Fitting a nanobody to a HIT family protein

How can a binder cover an oily patch while satisfying the charges and backbone polar groups around it? That was the problem posed by a site on a HIT family protein from Bacteroidota, where a short strand, helices and loops met. All structures and effects on binding described here came from computation, and none from experiment.

The target sequence was: MEGFKNKFQTDRYTVFQVGNWIISLRPQQVTIGSLIVFLNRPCTDLSNLTEEESLHLGEVFKFVNKLLKSSFLPDKINYLALMMVDDQVHFHVIPRYKTSVVFEGKQYEDIAWPKPPNLMEALSLSDDVVESICEYLKISPKSE

The starting nanobody was: EVQLVESGGGLVQAGGSLRLSCVASGISGNLVGMAWYRQPPGNERDWVATIYLDFVVYADSVKGRFTVSRDNAKNTLYLQMNSLEPEDTATYYCWDFRSRIWGQGTLVTVSS

In silico complex, binder last:
């Protein structure tokens, strides 16, 4: 758990929390707006969620969909629960763009579209841009 | 700087009600993502509810008894607590996800 939080800098990039679920900006942005949704208790098997955690996960997905749609207008959102390298229960949430997305006047592409996202290939972003994405997600999102 | 000030705590009999307020100052724009937490005496802080725009999710232990609302004109988050139980005794904190700050807390004591 501590190693997972350090790897993803979750104390720095937490956007929201719903029950035991934390929604954090993924420091390595596969696409603009990439998030990590993780269970904030030691748990290494997705089948071991409590009933409450399972119900709250539905609310988390509704929240994430609204947040990303209003912030970046992605064409699709991919949810990946792999737990191969890091076994703590988590989802990579990767907004997908058929053409591109503009953030702070710069254009970013989803190179893998329409193939599955490559979690090992992050955008080349400065720390300042990553912080700006995090801040943008935390402020007033636009109407649907 | 952003500051959060909670108020409205006090001593109340089981079955009673209280309304807590959290006034935010130094906030740029509307209050978007905020939460209520509580810390029972001698225990860790527990999540109570999260609000984002019109979207509110509650801990199962308070669902149906507690209601979160806000007044953006006053930069104020509210927690209406009904049907209070001794287990609700705690210091209640508001949290702003953007600034990552806590208020000072307000103590709620529920006696049987």
């Amino acid at each position: 758990m501590e190693g997972f939080k350090n790897k993803f800098q979750t104390d720095r990039y937490t956007v929201f929390q719903v029950g035991n679920w934390i929604i954090s900006l993924r420091p390595q942005q596969v696409t603009i707006g990439s998030l990590i949704v993780f269970l904030n208790r030691p748990c290494t098997d997705l089948s071991n969620l409590t009933e409450e955690e399972s119900l709250h996960l539905g609310e988390v997905f509704k929240f994430v969909n609204k947040l990303l749609k209003s912030s970046f207008l992605p064409d699709k959102i991919n949810y990946l629960a792999l737990m191969m390298v890091d076994d703590q229960v988590h989802f990579h949430v990767i907004p997908r763009y058929k053409t591109s997305v503009v953030f702070e006047g710069k254009q970013y592409e989803d190179i893998a579209w329409p193939k599955p996202p490559n979690l090992m290939e992050a955008l080349s972003l400065s720390d300042d841009v990553v912080e700006s994405i995090c801040e943008y997600l935390k402020i007033s999102p636009k109407s649907e | 700087e952003v500051q959060l000030v909670e108020s409205g705590g006090g001593l109340v009999q089981a079955g009673g009600s209280l309304r807590l307020s959290c006034v935010a100052s130094g906030i740029s724009g509307n209050l978007v993502g905020m939460a209520w937490y509580r810390q029972p005496p001698g225990n860790e802080r527990d999540w109570v509810a999260t609000i984002y725009l019109d979207f509110v999710v509650y801990a199962d232990s308070v669902k149906g008894r507690f209601t979160v609302s806000r007044d953006n004109a006053k930069n104020t988050l509210y927690l209406q607590m009904n049907s209070l139980e001794p287990e609700d005794t705690a210091t209640y904190y508001c949290w702003d996800f953007r600034s990552r700050i806590w208020g000072q807390g307000t103590l709620v004591t529920v006696s049987s």

Residues were numbered sequentially along each chain, without an antibody scheme. Each mutant was made from, and compared with, the best design so far, called the parent sequence.

The first mutant, F55V in CDR2, ranked about level with the parent sequence. The binder's Phe55 had rested against target Glu59 and Phe63, and valine kept only Phe63. The ring seemed dispensable here, but the mutation was not kept.

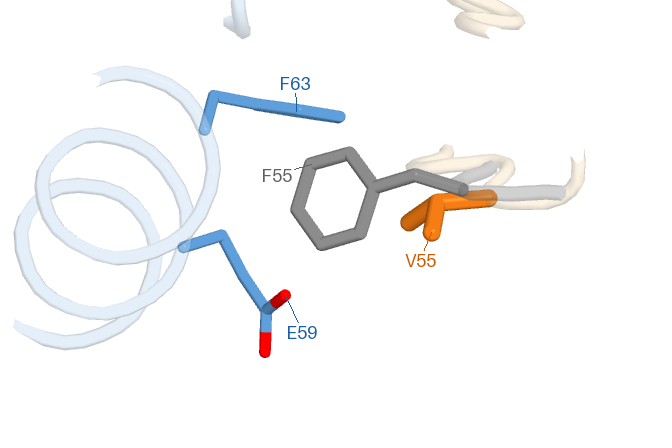
F55V beside target Glu59 and Phe63, with the old side chain gray, the new one orange and target residues blue. The close-ups each come from a single predicted structure, whose polar contacts are dashed; the text goes by what most predictions agree on, which may be fewer bonds.

V32R+G33S+V57A was far more likely to bind, by the model, and became the parent sequence. In CDR1, Val32 had lain against target Ile139 and Ser140. The longer, polar arginine contacted Lys138 and Ile139 and hydrogen-bonded to Ser71 and the Tyr136 backbone, while its own backbone paired with that of Lys138. Binder Ser33 bonded to the target's Val15 backbone, where glycine had only grazed Phe16. In CDR2, Ala57 kept target Val18 and exchanged Glu59 for Phe63. Binder Asn30 also gained a backbone bond to target Ser140, while binder Leu53 left Pro141. The new hydrogen bonds plausibly helped, though no single mutation could be credited.

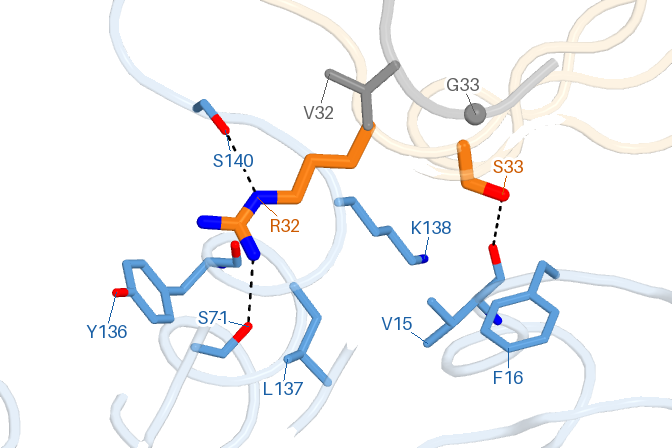
V32R and G33S with target residues including Val15, Ser71, Tyr136 and Lys138.

Y52F, in CDR2, was predicted to impair binding. The tyrosine had touched target Phe16 and Leu67 and hydrogen-bonded to the Leu137 backbone. Phenylalanine, lacking the hydroxyl, lost that bond and sat against Phe63, Lys66 and Leu67. The hydroxyl probably anchored the ring, and tyrosine stayed.

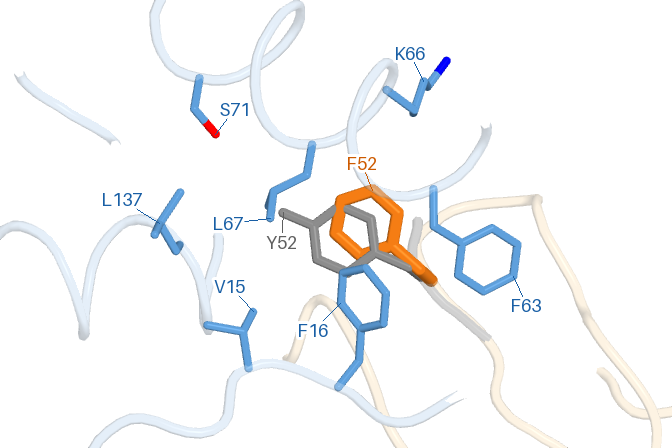
Y52F among target residues including Phe16, Phe63, Leu67 and Leu137.

T50L, also in CDR2, ranked far worse and was dropped. Threonine had nestled against target Gln17 and hydrogen-bonded to its backbone. The mutant could not be placed reliably, perhaps because leucine brought extra bulk and no hydroxyl to a polar strand edge.

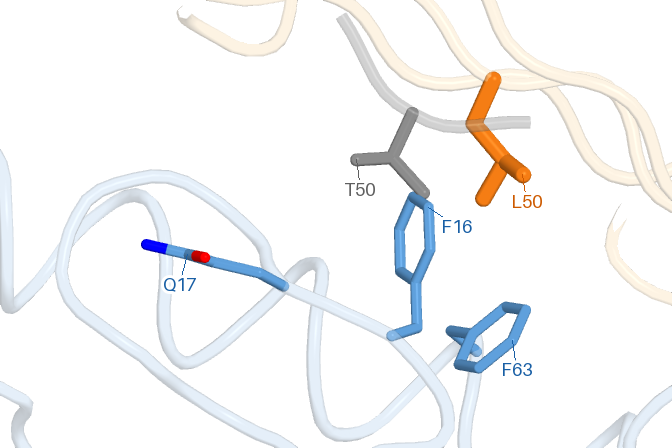
T50L near target Phe16, Gln17 and Phe63.

With N30W in CDR1, predicted binding improved, and this mutant became the parent sequence. Both residues made a backbone-to-backbone hydrogen bond with target Ser140, but asparagine had leaned on Lys142, whereas tryptophan lay against Ser140 itself. The broad indole may have covered this loop better.

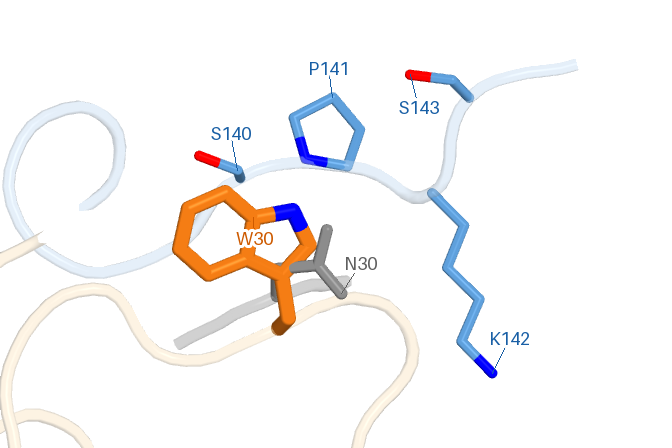
N30W beside the target stretch from Ser140 to Ser143.

S28N+D54F+V56G was far less likely to bind, by the model, and was discarded. In CDR2, Asp54 had formed a salt bridge with target Lys66, which phenylalanine could not make. Binder Ser28 had only brushed target Lys142, and binder Val56 had skimmed Glu59 and Phe63. The lost charge or a loop loosened by glycine might have mattered, but no dependable structure emerged.

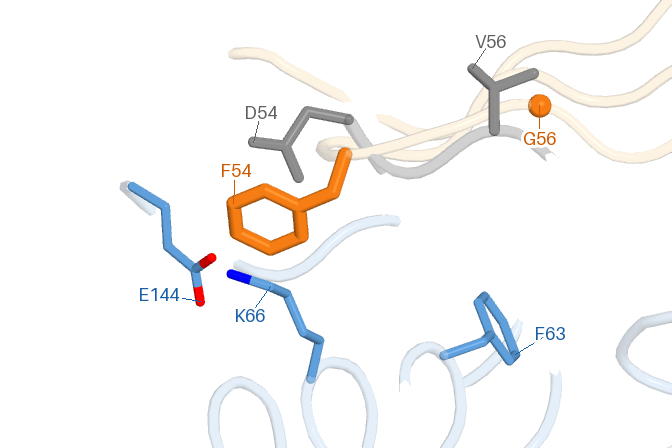
D54F and V56G with target Phe63, Lys66 and Glu144.

S33A+A59L+R100G ranked far worse, leaving the parent sequence unchanged. Binder Ala33 lost serine's hydrogen bond to the target's Val15 backbone. In CDR3, Gly100 lost arginine's contact with target Asp11, including a bond to its backbone. Binder position 59 stayed marginal, near target Glu52. The two missing bonds were plausible causes, although their effects could not be separated.

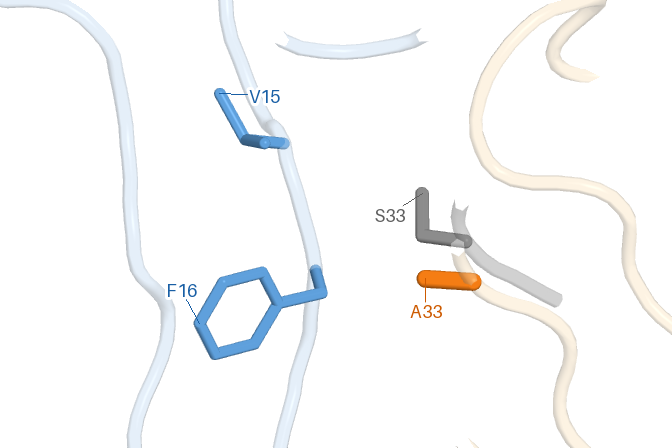
S33A next to target Val15 and Phe16.

The model judged V56Y less likely to bind, and it was set aside. Like valine, this CDR2 tyrosine hardly reached target Glu59 and Phe63, and binder Phe97 even gained a backbone hydrogen bond to target Lys138. The contacts did not explain the decline.

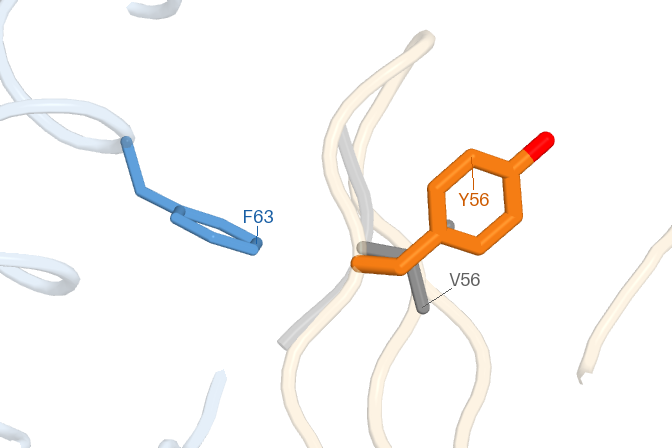
V56Y near target Phe63.

R100N was predicted to impair binding greatly and was not kept. Arginine had lain against target Asp11 and bonded to its backbone, whereas the shorter asparagine found no lasting partner. Binder Arg32 also lost its bond to target Ser71. This single mutation suggested that polarity alone could not replace arginine's reach or charge in CDR3.

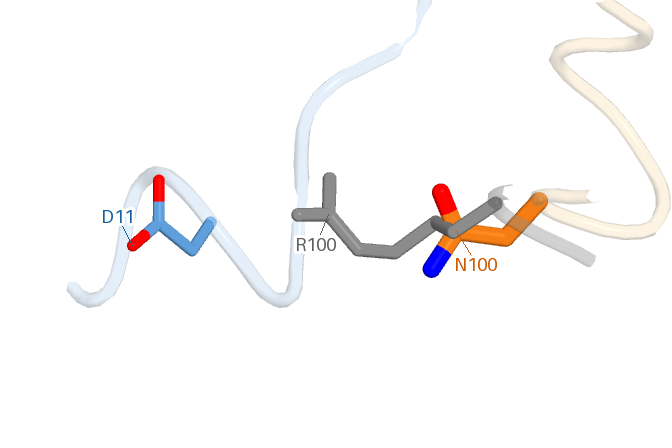
R100N beside target Asp11.

Y52R+L53I+R100Y ranked far worse and was rejected. Binder Tyr52 had contacted target Phe16, Phe63 and Leu67 and bonded to the Leu137 backbone, while binder Leu53 met target Lys66 and Arg100 held Asp11. The mutant's placement was uncertain. Putting a charge into the oily patch while removing Arg100 was plausibly costly.

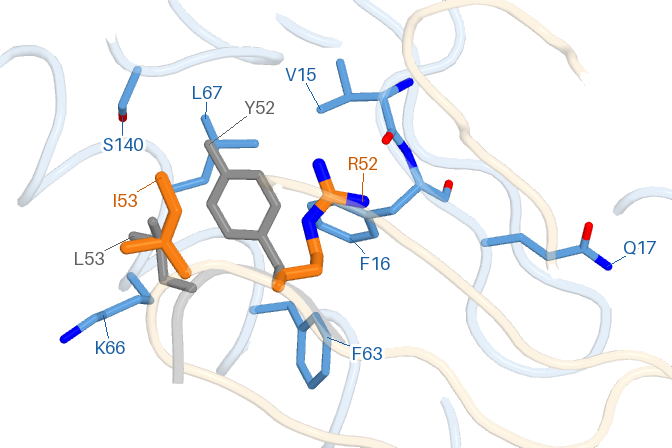
Y52R and L53I, laid onto the earlier design's pose, near target Phe16, Phe63, Lys66 and Leu67.

For D54Q+F55I+F97W, the ranking was worse, so the parent sequence stood. Neutral Gln54 in the binder gave up the salt bridge to target Lys66. Binder Ile55 kept target Phe63 and Lys66 but lost Lys62. In CDR3, Trp97 still covered target Thr14, Val15 and Phe16 but no longer Gln17, against which binder Thr50 also stopped packing. The lost salt bridge or the looser fit along the strand could have been responsible.

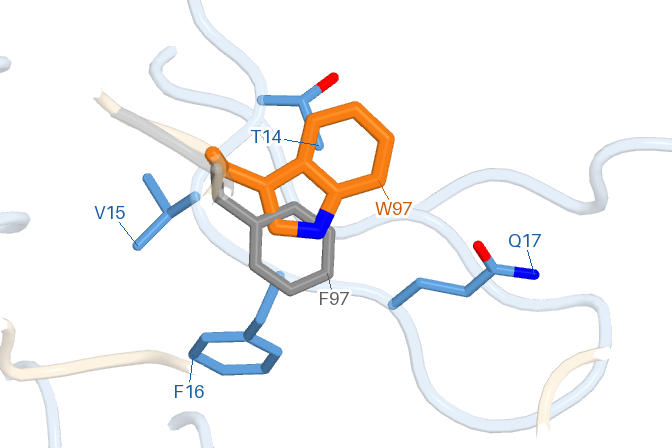
F97W along target Thr14, Val15, Phe16 and Gln17.

S28T+L31F+Y58R made binding far less likely, by the model, and was abandoned. In CDR1, Thr28 lost a faint contact with target Lys142, and Phe31, like leucine, only skimmed the region around Lys138. Binder Arg58 preserved tyrosine's backbone bond to target His56. Farther away, binder Arg100 stopped resting on target Asp11, bonded to the Arg12 backbone and approached the positively charged Lys138. That repulsion may have contributed, but no one mutation could be blamed.

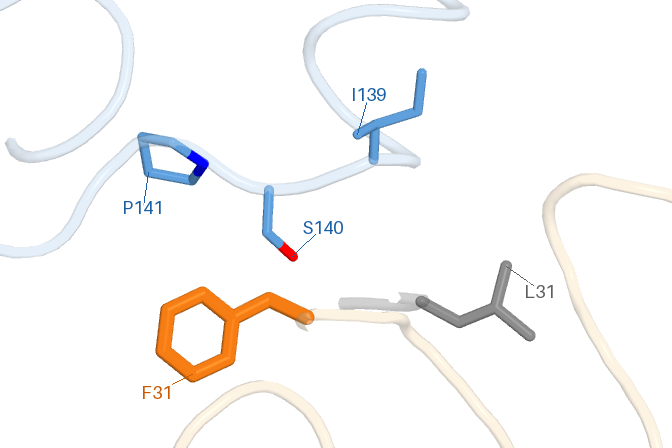
L31F, with the old binder laid onto the new pose, near target Ile139, Ser140 and Pro141.

L31Y alone ranked far worse and was not retained. Leucine had scarcely met target Lys138, and tyrosine gained a backbone hydrogen bond to Ser140. However, binder Trp30 and Arg32 each lost an interaction with that serine, and binder Thr50 lost its packing against target Gln17. Both mutants with a ring at position 31 had fared badly, suggesting that it disturbed its neighbours.

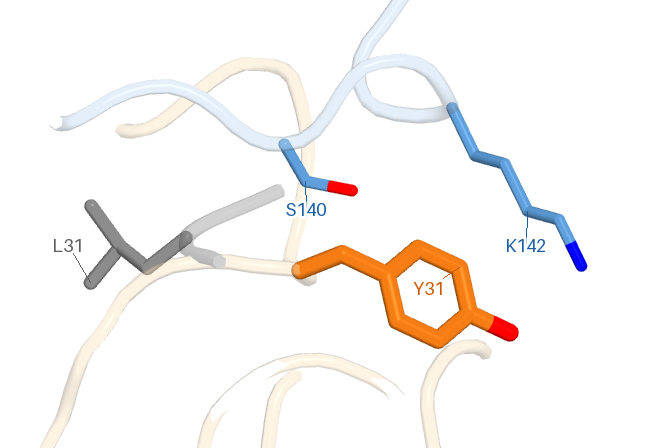
L31Y, with the old binder laid onto the new pose, beside target Ser140 and Lys142.

F55V, made in the current parent sequence, was predicted to improve binding and was carried forward. Here Phe55 had touched target Lys62, Phe63 and Lys66, and valine kept the latter two. Binder Thr50 now reached target Phe63, and binder Tyr52 reached target Val15. The smaller side chain may have let CDR2 settle closer. Since the same mutation had earlier been neutral, its value apparently depended on the surrounding sequence.

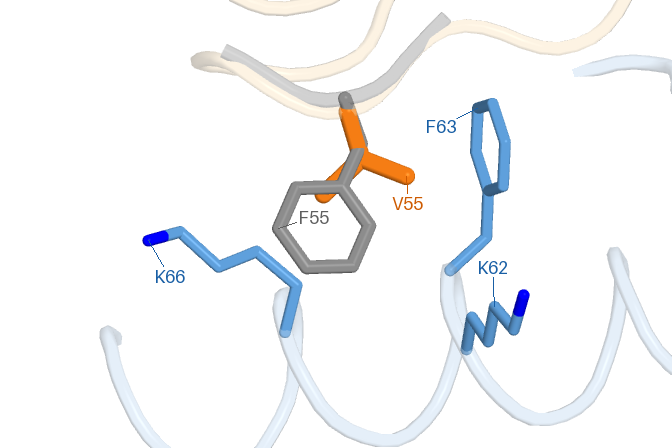
F55V with target Lys62, Phe63 and Lys66.

V55P ranked far worse, and valine stayed. Valine had sat against target Phe63 and Lys66, but the proline mutant had no trustworthy placement. With its constrained backbone and missing amide hydrogen, proline may have distorted CDR2.

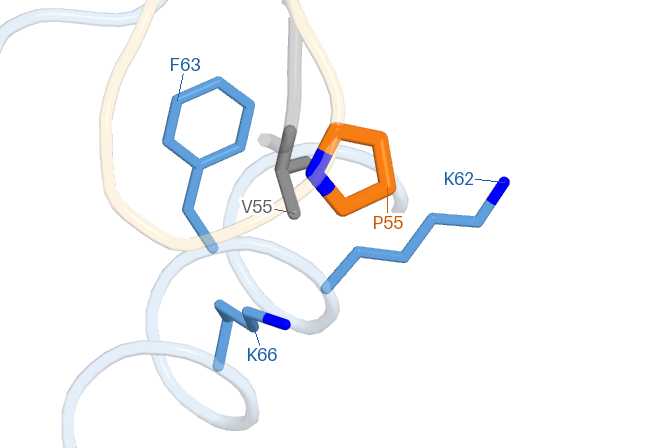
V55P, laid onto the earlier design's pose, near target Lys62, Phe63 and Lys66.

I27T, in CDR1, left predicted binding essentially unchanged and was not adopted. Isoleucine had pressed against target Ile139, which the smaller, polar threonine only grazed. That contact seemed to contribute little.

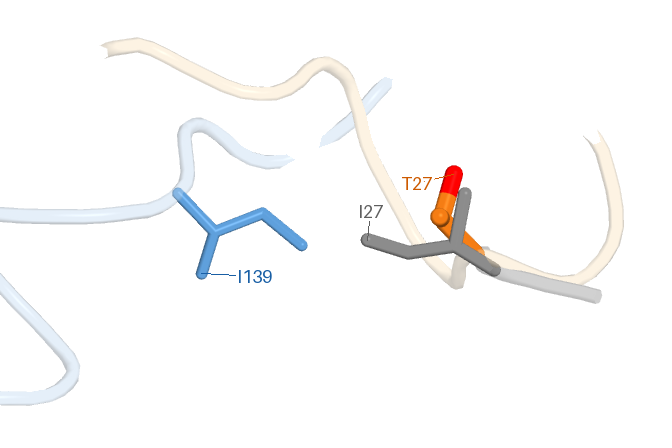
I27T beside target Ile139.

The best design overall carried N30W+V32R+G33S+F55V+V57A. It ranked far better than the starting nanobody, and its interface was predicted with confidence.

Its sequence was: EVQLVESGGGLVQAGGSLRLSCVASGISGWLRSMAWYRQPPGNERDWVATIYLDVVAYADSVKGRFTVSRDNAKNTLYLQMNSLEPEDTATYYCWDFRSRIWGQGTLVTVSS

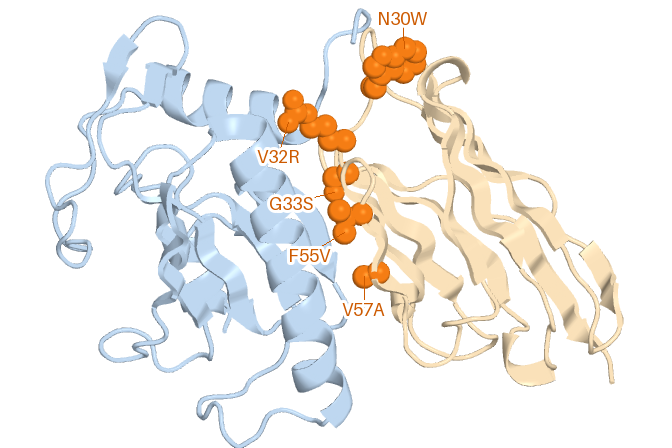
The final complex, with the target pale blue, the binder pale orange and side chains that differ from the start as orange spheres.

Taken together, the predictions favored a hydrophobic centre ringed by hydrogen bonds to the target's backbone. At the centre, binder Tyr52 offered a ring to target Phe16, Phe63 and Leu67 and a hydroxyl to Leu137. Small hydroxyl side chains at binder positions 33 and 50 suited the target strand at Val15 and Gln17, with binder Phe97 alongside. At the rim, the favored binder had long arginines at 32 and 100, reaching target Tyr136 and Asp11, a broad ring at 30 against Ser140, an acid at 54 opposite Lys66, and compact hydrophobic residues at 55 and 57 by Phe63. The evidence for positions 32, 33, 54, 57 and 97 came only from contacts and combined mutations. The predictions argued against removing the hydroxyl at 52, shortening Arg100, or introducing leucine at 50, proline at 55 or tyrosine at 31 or 56.